# Reading a Charged Surface: Stepwise Design of a Minibinder

The patch of target covered here is formed by helices and loops, and it is rich in positive charge. Arginines and lysines dominate, histidines sit among them, and a few hydrophobic side chains and one aspartate break the pattern. The target is a ChbG/HpnK family deacetylase from bacteria, and the binder is a three-helix miniprotein of 67 residues. Structures and binding outcomes alike are computed by models, not measured at the bench.

Target sequence: MLIVTIDLDWACEPAIDYTLRVMEELQVPVTVFATHHSAAVESRAENLEVGLHPYFGGNDSSHGSTIQQVVEHVMGIPHNLKAFRCHRFAGSNETDTAMLDAGMTISSNVCTDLEMIPPFRNRSGLLEVPIFMEDGGYLHRGHSLRGTSQLNRALQADGIKVLLLHPMHFALNTPHFDFMVNIKKRLSRTEWTGLSSRTLQDLRWHERGIADLLIDILKQTRNADFATVGDITAAAGAAPSQTLTFRRRA

Starting binder sequence: SDEEKIKEIIDKIVREYAPILDLEIQKNLNFVFEEVLKEVRKQGFKVDQDDLYDELMIIEAKVREEQ

Backbone model:
């Protein structure tokens, strides 16, 4: 089962729109974790799963400098799924409690390198949905843009595989980690959020990049093998008490 | 320059922890990031956290390649 998730990370509207249009063309259902009000996301609200992407970053966070301020900010963003993923996975027991108290029930904050971990209940009471593959992390580790044997084996195996992609990596077709870092160094936060379609086209990598790999994975996956964060967590919530009893000889 | 001093701080801290922590594990990288941020602020530098995190990732990858 392949679960496609998207962290907006304050990406410009053209990148978000491009990413969502490609998913629609491929008939891939997605879960979005929103950092802000996005017209591209909100215009699709009836057919799009939307959770929250809080930034617990102190004074540097546009969401607020305290845990309470961040929670109040993100709870005001349009969403239809009680799920959150912290920016840079920077959560704690305290932020988990604050998000739970605000009504969130699902956390997606355990990032792996190509490991299939099923959803589990964490000690704060949140249902954790681990991340199998994150585009930035895949690039940072230097994994091949043609895939790896580990990736290919996991994609063929039974189990839940959560993909995390970012609209800017997808729209720019990032070929390596330094490419995106160099672009970020040239832009203010306002410029980043305000990039035009034409500027994205001018910046886009034209050879093989991360978007090509992601699209290859999506095209190789049967439509019946896609699900969303909401789909897999609704099933877990609907059957909360399977007791496994083992008989032992004394 | 401030940028070079910040890079020196990152390099020093990465080399301190890399022998005892697997920095490819996200939780360990986040721990090292908090140590870097603390030292950068202690020395009076103003820095954007995402930019600092990106620089940490570049330097960590470079140190790992030396191994």
């Amino acid at each position: 089962m392949l679960i496609v998730t998207i962290d907006l990370d304050w990406a410009c509207e053209p990148a978000i729109d491009y990413t969502l249009r490609v998913m629609e063309e491929l008939q891939v259902p997605v879960t979005v974790f929103a950092t802000h009000h996005s017209a591209a996301v909100e215009s699709r609200a009836e057919n799009l799963e939307v959770g929250l992407h809080p930034y617990f970053g102190g004074n540097d966070s546009s969401h607020g400098s305290t845990i309470q301020q961040v929670v109040e900010h993100v709870m005001g963003i349009p969403h239809n799924l009680k799920a959150f993923r912290c920016h840079r996975f920077a959560g704690s027991n305290e932020t988990d409690t604050a998000m739970l108290d605000a009504g969130m029930t699902i956390s997606s904050n355990v990032c792996t390198d190509l490991e299939m971990i099923p959803p589990f209940r964490n000690r704060s009471g949140l249902l954790e949905v681990p991340i199998f593959m994150e585009d930035g992390g895949y690039l940072h580790r230097g994994h091949s843009l043609r895939g790896t044997s580990q990736l290919n084996r996991a994609l063929q195996a039974d189990g839940i595989k959560v993909l995390l992609l970012h609209p800017m990596h997808f729209a720019l077709n990032t070929p390596h980690f330094d490419f995106m870092v160099n672009i970020k160094k040239r832009l203010s936060r306002t410029e980043w959020t305000g990039l035009s379609s034409r500027t994205l086209q001018d910046l886009r990598w034209h050879e093989r990049g991360i978007a090509d790999l992601l699209i290859d994975i999506l095209k190789q996956t049967r439509n019946a093998d896609f699900a969303t964060v909401g789909d897999i967590t609704a099933a877990a919530g609907a059957a909360p008490s399977q007791t496994l009893t083992f008989r032992r000889r004394a | 320059s401030d940028e070079e001093k910040i890079k020196e701080i990152i390099d020093k801290i990465v080399r301190e922890y890399a022998p005892i922590l697997d920095l490819e594990i996200q939780k360990n990288l986040n721990f090292v990031f908090e140590e870097v941020l603390k030292e950068v602020r202690k020395q009076g530098f103003k820095v954007d956290q995402d930019d600092l995190y990106d620089e940490l990732m570049i330097i960590e990858a470079k140190v790992r390649e030396e191994q």

In the starting model, the binder's third helix and the loop before it supply most of the contacts. Binder D48, D50 and D51 form salt bridges with the target's R189, and D50 also pairs with the target's R88. Binder D54 and E55 pair with the target's K184 and K185. Binder M57 and I58 pack on the target's F177. From the second helix, binder R41 pairs with the target's D60.

Each step tests one or more replacements on the incumbent, the best design so far.

## Step 1: R41I, I58V, E60R

Three replacements enter together: R41I, I58V and E60R. The complex formed by the target and the binder bearing them is predicted to be about as tight as with the incumbent, which stays.

Binder R41, on helix 2, loses its salt bridge to the target's D60, since isoleucine has no charge. On helix 3, V58 still packs on the target's V181 but no longer on F177, while residue 60 makes only slight contact with the target's H140 before and after. Binder R64 gains a side-chain hydrogen bond to the backbone of H140. Gains and losses may roughly cancel, but the trio cannot be separated.

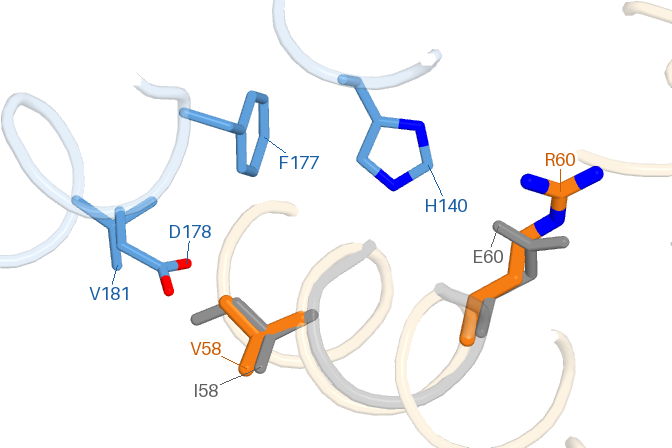
*I58V and E60R near the target's H140, F177, D178 and V181; old side chains are gray, new ones orange, target residues blue. These views use one predicted model apiece and draw its polar contacts as dashes; the text follows the consensus of the predictions, so the two can differ.*

## Step 2: A18Q

A single replacement, A18Q, vs. the incumbent (predicted binding): advantage to the variant, which becomes the new incumbent.

Residue 18 lies on the binder's first helix and has no steady contact with the target, either as alanine or as glutamine. The one recorded change is elsewhere: the backbone of binder Q49 now hydrogen-bonds to the target's D60. How a distant polar side chain would bring that about is not clear from the contacts.

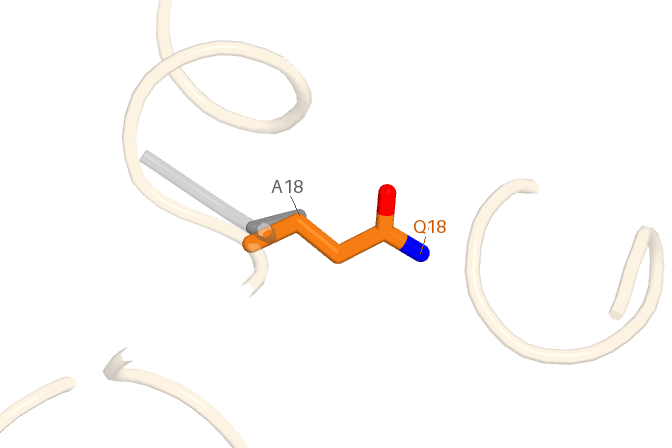
*A18Q on the binder's first helix, with no target residue close enough to be drawn.*

## Step 3: D48Y, Q49M, Y53F

The replacements are D48Y, Q49M and Y53F. Binding to the target under this set is predicted to be badly impaired, and the incumbent stays.

In the incumbent, binder D48 forms a salt bridge with the target's R189. The side chain of Q49 hydrogen-bonds to the target's D60 and R88 and to the backbone of G57, and Y53 packs on R88. The variant's pose is too uncertain to read new contacts from. A likely reason for the drop is that tyrosine cannot replace aspartate's charge, nor methionine glutamine's hydrogen bonding. Y53F is a milder change, but its share is unknown.

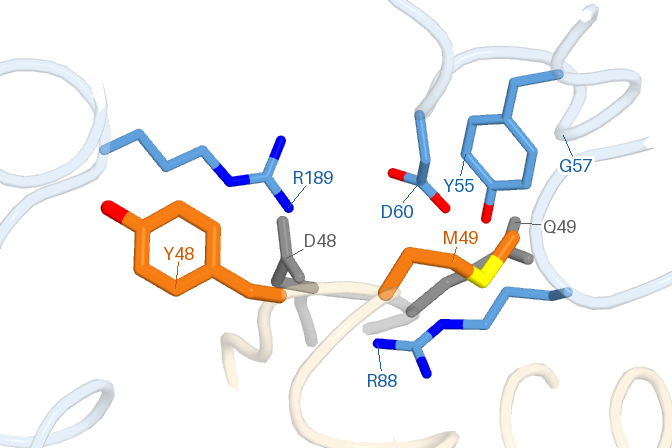
*D48Y and Q49M near the target's Y55, G57, D60, R88 and R189.*

## Step 4: D48E, D54L, I58L

Next come D48E, D54L and I58L. The complex formed by the target and this variant is predicted to be much looser than with the incumbent, which is kept.

Binder E48 keeps its negative charge, yet in this model it loses the salt bridge to the target's R189 and sits lightly against D60. On helix 3, L54 still packs on the target's V181 and K184 but can no longer pair with that lysine's charge. L58 packs on both F177 and V181, one residue more than I58 reached. The added hydrophobic contact probably does not repay the lost charge pairing, though no single replacement is isolated.

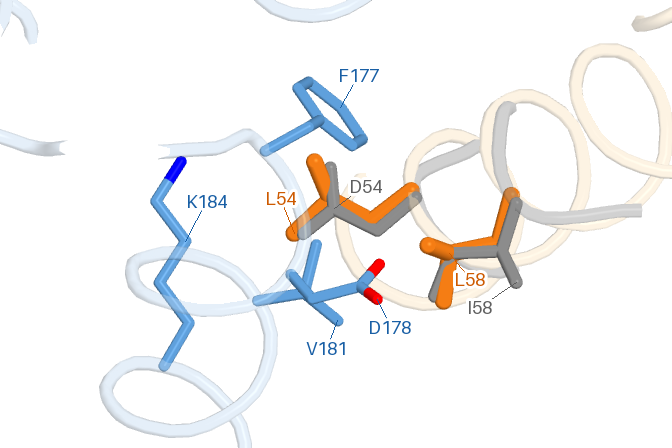
*D54L and I58L near the target's F177, D178, V181 and K184.*

## Step 5: Q26A, D48E, Y53M

Q26A, D48E and Y53M vs. the incumbent (predicted binding): a tie, and the incumbent remains.

Binder Q26, on helix 2, packs on the target's F89; the smaller A26 gives that up for slight contact with C111 and R141. This time E48 holds its salt bridge with the target's R189, despite lying near the like-charged D60. M53 packs on R88, as Y53 did. The set plausibly holds level because the acid at 48 and the bulk at 53 are both retained.

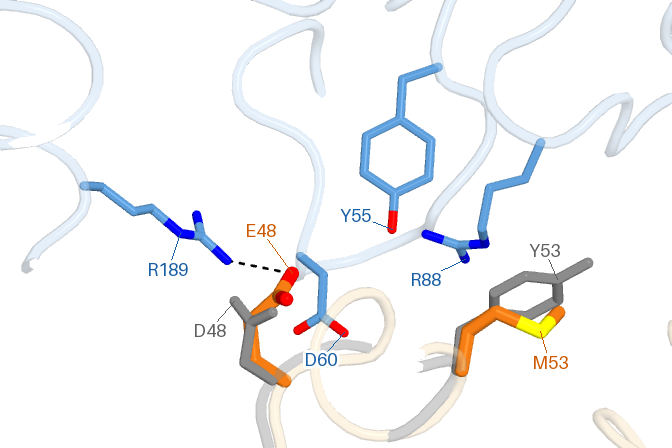
*D48E and Y53M near the target's Y55, D60, R88 and R189.*

## Step 6: K7Q

One replacement is made, K7Q, on the binder's first helix. Binding to the target under K7Q is predicted to be severely impaired, so the incumbent stands.

Neither lysine nor glutamine has a steady contact with the target here. The replacement removes a positive charge while keeping a polar side chain, but the contacts do not explain so large a loss. It is a useful warning that a residue away from the interface is not automatically free to change.

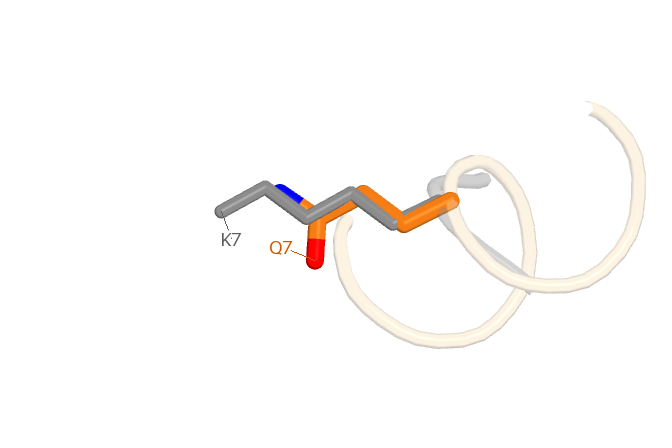
*K7Q on the binder's first helix, with no target residue close enough to be drawn.*

## Step 7: F33D, V47Q, A61H

The replacements are F33D, V47Q and A61H. The complex formed by the target and the binder bearing them is predicted to be far looser than with the incumbent, which is retained.

Binder F33, on helix 2, packs on the target's R88. V47, in the loop before helix 3, lightly meets D60, and A61, on helix 3, lightly meets H140. The variant has no dependable pose. Aspartate could in principle attract an arginine, but it lacks phenylalanine's broad ring, and that loss may matter more. Three changes at once leave the question open.

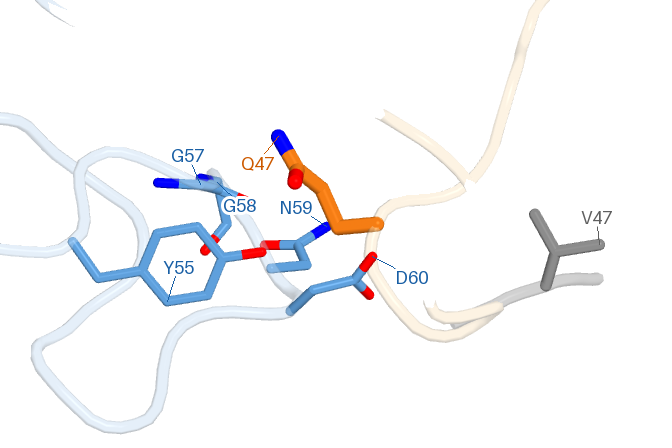
*V47Q, laid onto the earlier design's pose, near the target's Y55, G57, G58, N59 and D60.*

## Step 8: F33M

F33M, made alone, vs. the incumbent (predicted binding): a large advantage to the incumbent, which stays.

This step isolates position 33. Methionine is hydrophobic and fairly long, yet the model finds no reliable placement for it. Greasiness alone therefore seems insufficient. The aromatic ring, which can stack favorably against an arginine such as the target's R88, is probably what the position needs.

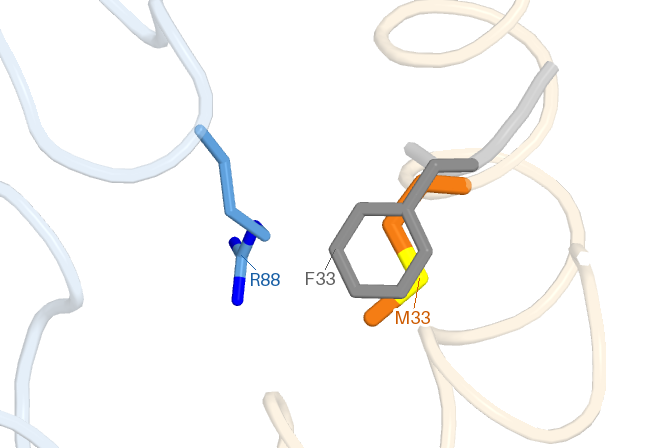
*F33M near the target's R88.*

## Step 9: F33D, A61Q, R64H

F33D returns, now with A61Q and R64H. Binding to the target under this combination is predicted to be heavily impaired, and the incumbent is unchanged.

Binder F33 again gives up its ring beside the target's R88. On helix 3, A61 has only slight contact with H140, and R64 lies near the like-charged R141, so R64H might have been expected to ease some repulsion. Any such relief does not rescue the set. Losing the aromatic ring is a reasonable suspect given F33M, but the pose is unreliable and the replacements are not separated.

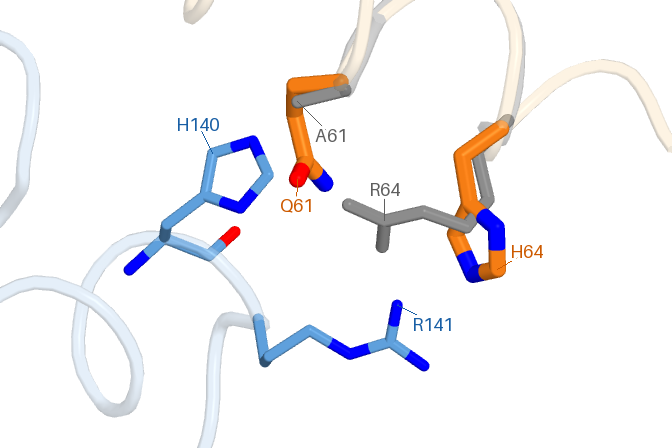
*A61Q and R64H, laid onto the earlier design's pose, near the target's H140 and R141.*

## Step 10: E65A

E65A is made alone, near the end of the binder's third helix. The complex formed by the target and the binder bearing E65A is predicted to be looser than with the incumbent, which is kept.

Residue 65 has no steady contact with the target before or after. With alanine there, binder K7 comes near the target's like-charged K185, and binder D50 packs on H87. These shifts do not clearly account for the result; what is certain is that a negative charge has been removed.

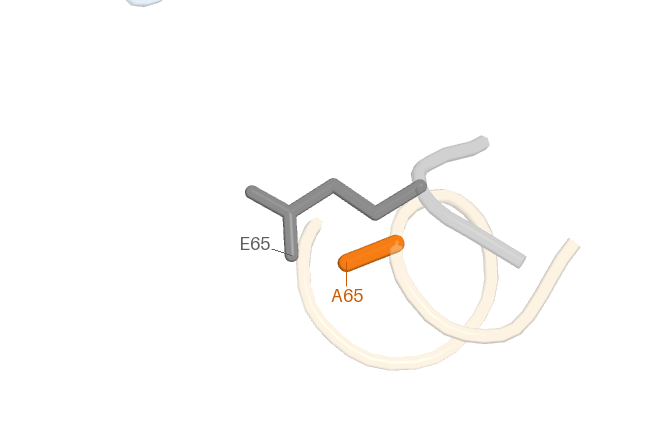
*E65A on the binder's third helix, with no target residue close enough to be drawn.*

## Step 11: E3K, R41N, D50I

E3K, R41N and D50I vs. the incumbent (predicted binding): a large advantage to the incumbent, which stays.

Binder E3, on helix 1, has no steady target contact, and R41 now only grazes the target's D60. D50, at the start of helix 3, does far more: it hydrogen-bonds to H87 and forms salt bridges with R88 and R189. Isoleucine can do neither, so D50I is the likeliest source of the loss, though the variant's pose is unclear and the set is not split.

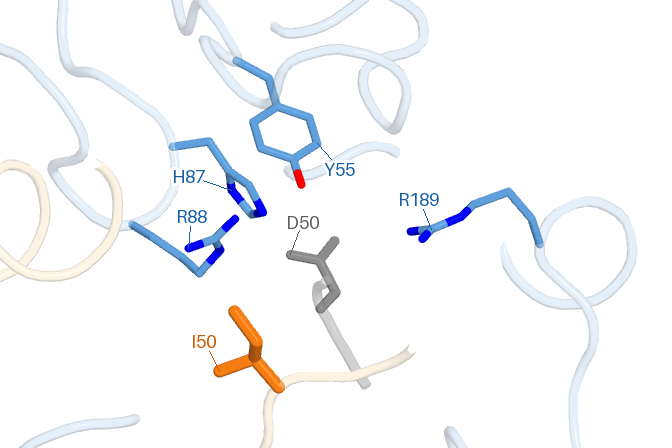
*D50I, laid onto the earlier design's pose, near the target's Y55, H87, R88 and R189.*

## Step 12: E8K, E24Q, I58V

The replacements are E8K, E24Q and I58V. Binding to the target under them is predicted to be improved, and this variant becomes the incumbent.

K8, on the binder's first helix, has no steady target contact. In the loop before helix 2, the backbone of Q24 hydrogen-bonds to the target's R141, a contact the starting design also had. V58 packs on both F177 and V181, where I58 had reached only V181, while the Q49 backbone bond to D60 disappears. The extra packing and the R141 bond may outweigh that loss, but credit belongs to the set.

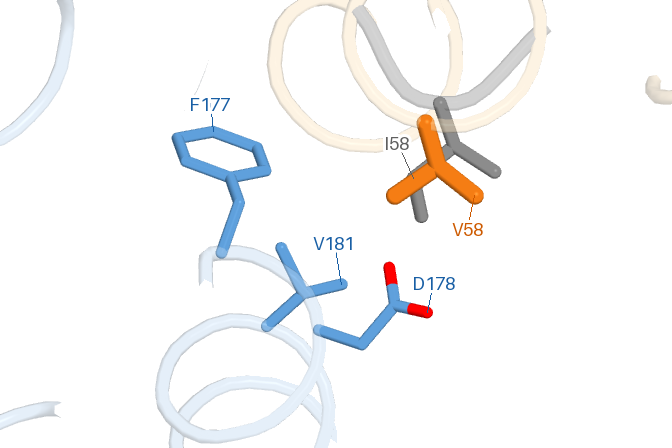
*I58V near the target's F177, D178 and V181.*

## Step 13: K12A, L29F, L56F

K12A, L29F and L56F come together. The complex formed by the target and the binder bearing them is predicted to be tighter than with the incumbent, so the variant is carried forward.

Only one of the three touches the target: F29, on helix 2, packs on H140, where L29 had no steady contact. A12 and F56 make none. The backbone of Q49 also regains its hydrogen bond to D60. An aromatic ring suits a histidine neighbor, which may be part of the gain, but L29F is not tested alone.

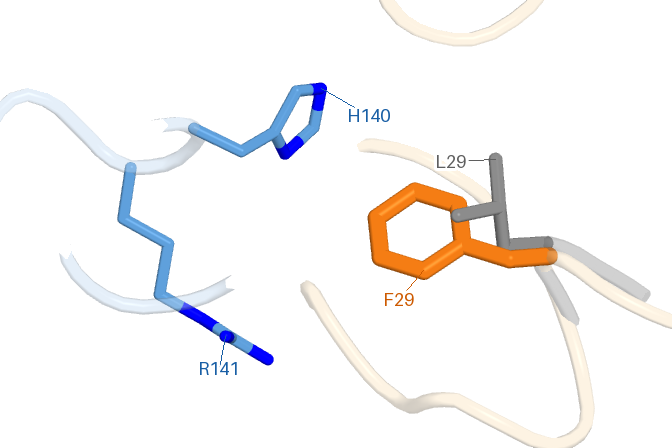
*L29F near the target's H140 and R141.*

## Step 14: Y53E, D54A, E60K

Y53E, D54A and E60K, all on helix 3, vs. the incumbent (predicted binding): a large advantage to the incumbent, which stays.

Binder Y53 packs on the target's R88, D54 packs on V181 and pairs with K184, and E60 hydrogen-bonds to H140. The variant's pose is not trustworthy. Alanine at 54 removes the charge that answers K184, as leucine did in step 4, and this probably contributes. The shares of Y53E and E60K remain unknown.

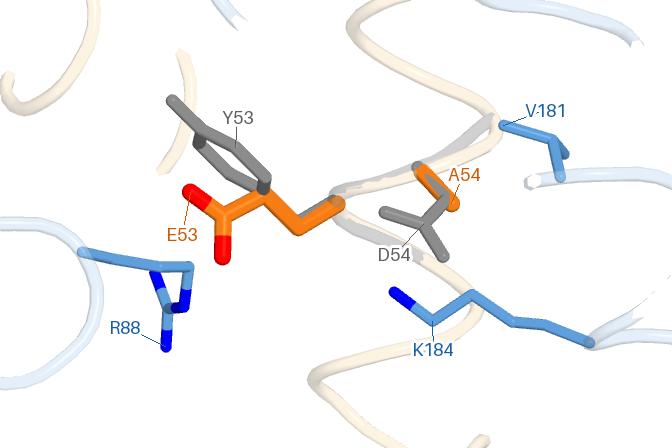
*Y53E and D54A, laid onto the earlier design's pose, near the target's R88, V181 and K184.*

## Step 15: Q24G, Q49D, D50V

The replacements are Q24G, Q49D and D50V. Binding to the target under this set is predicted to be strongly impaired, and the incumbent remains.

The backbone of Q24 bonds to the target's R141. Q49 hydrogen-bonds to R88, to the backbone of G57 and, through its own backbone, to D60. D50 hydrogen-bonds to Y55 and H87 and pairs with R88 and R189. Valine cannot supply that charge, and aspartate at 49 would place a negative group near D60. Both are plausible causes, but neither is isolated, and no clear pose emerges.

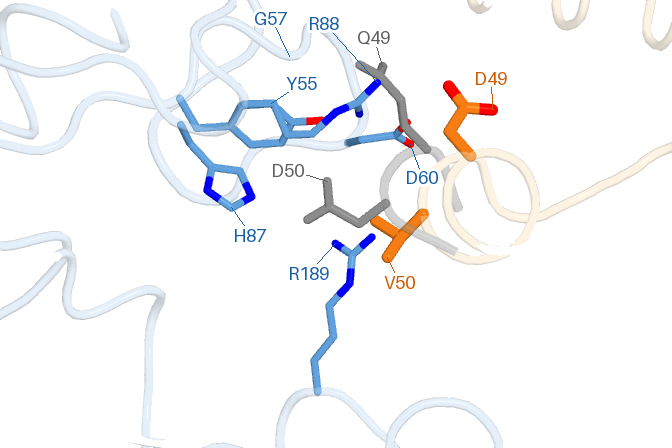
*Q49D and D50V near the target's Y55, G57, D60, H87, R88 and R189.*

## The final design

The best design is the one from step 13. It carries E8K, K12A, A18Q, E24Q, L29F, L56F and I58V, and is predicted to bind far better than the start.

Final binder sequence: SDEEKIKKIIDAIVREYQPILDLQIQKNFNFVFEEVLKEVRKQGFKVDQDDLYDEFMVIEAKVREEQ

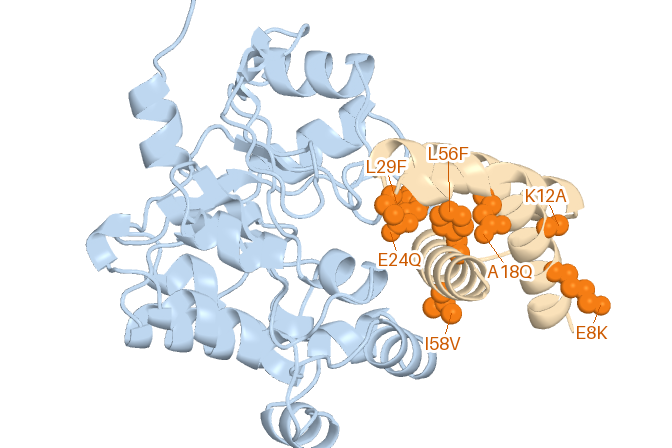
*The whole final complex, target pale blue and binder pale orange, with side chains that differ from the start shown as orange spheres.*

## What this target wants from a binder

The predictions favor acids facing the target's basic patch. Binder D50, which meets R88 and R189, fares badly in both sets that make it hydrophobic. D54, opposite K184, does likewise when its charge is removed. At 48 an acid also looks wise: glutamate holds level in one set and sits in a losing one in another, so aspartate is the safer choice. Q49 favors a neutral, hydrogen-bonding side chain beside D60, though its replacements were never tested alone.

Position 33 gives the clearest lesson, because F33M alone is costly: keep the aromatic ring. That said, its packing on R88 is not among the final model's contacts, so its role may be partly indirect. Position 53 tolerates methionine in one set, which suggests that bulk matters there. Valine at 58 suits the pocket by F177 and V181, and phenylalanine at 29 is promising beside H140. Position 41 looks more forgiving, since R41I sits in a set that breaks even.

Avoid stripping charge from the acidic positions, or adding negative charge near D60. Treat remote positions with care as well: A18Q helps, while K7Q and E65A hurt, and the contacts explain none of the three well.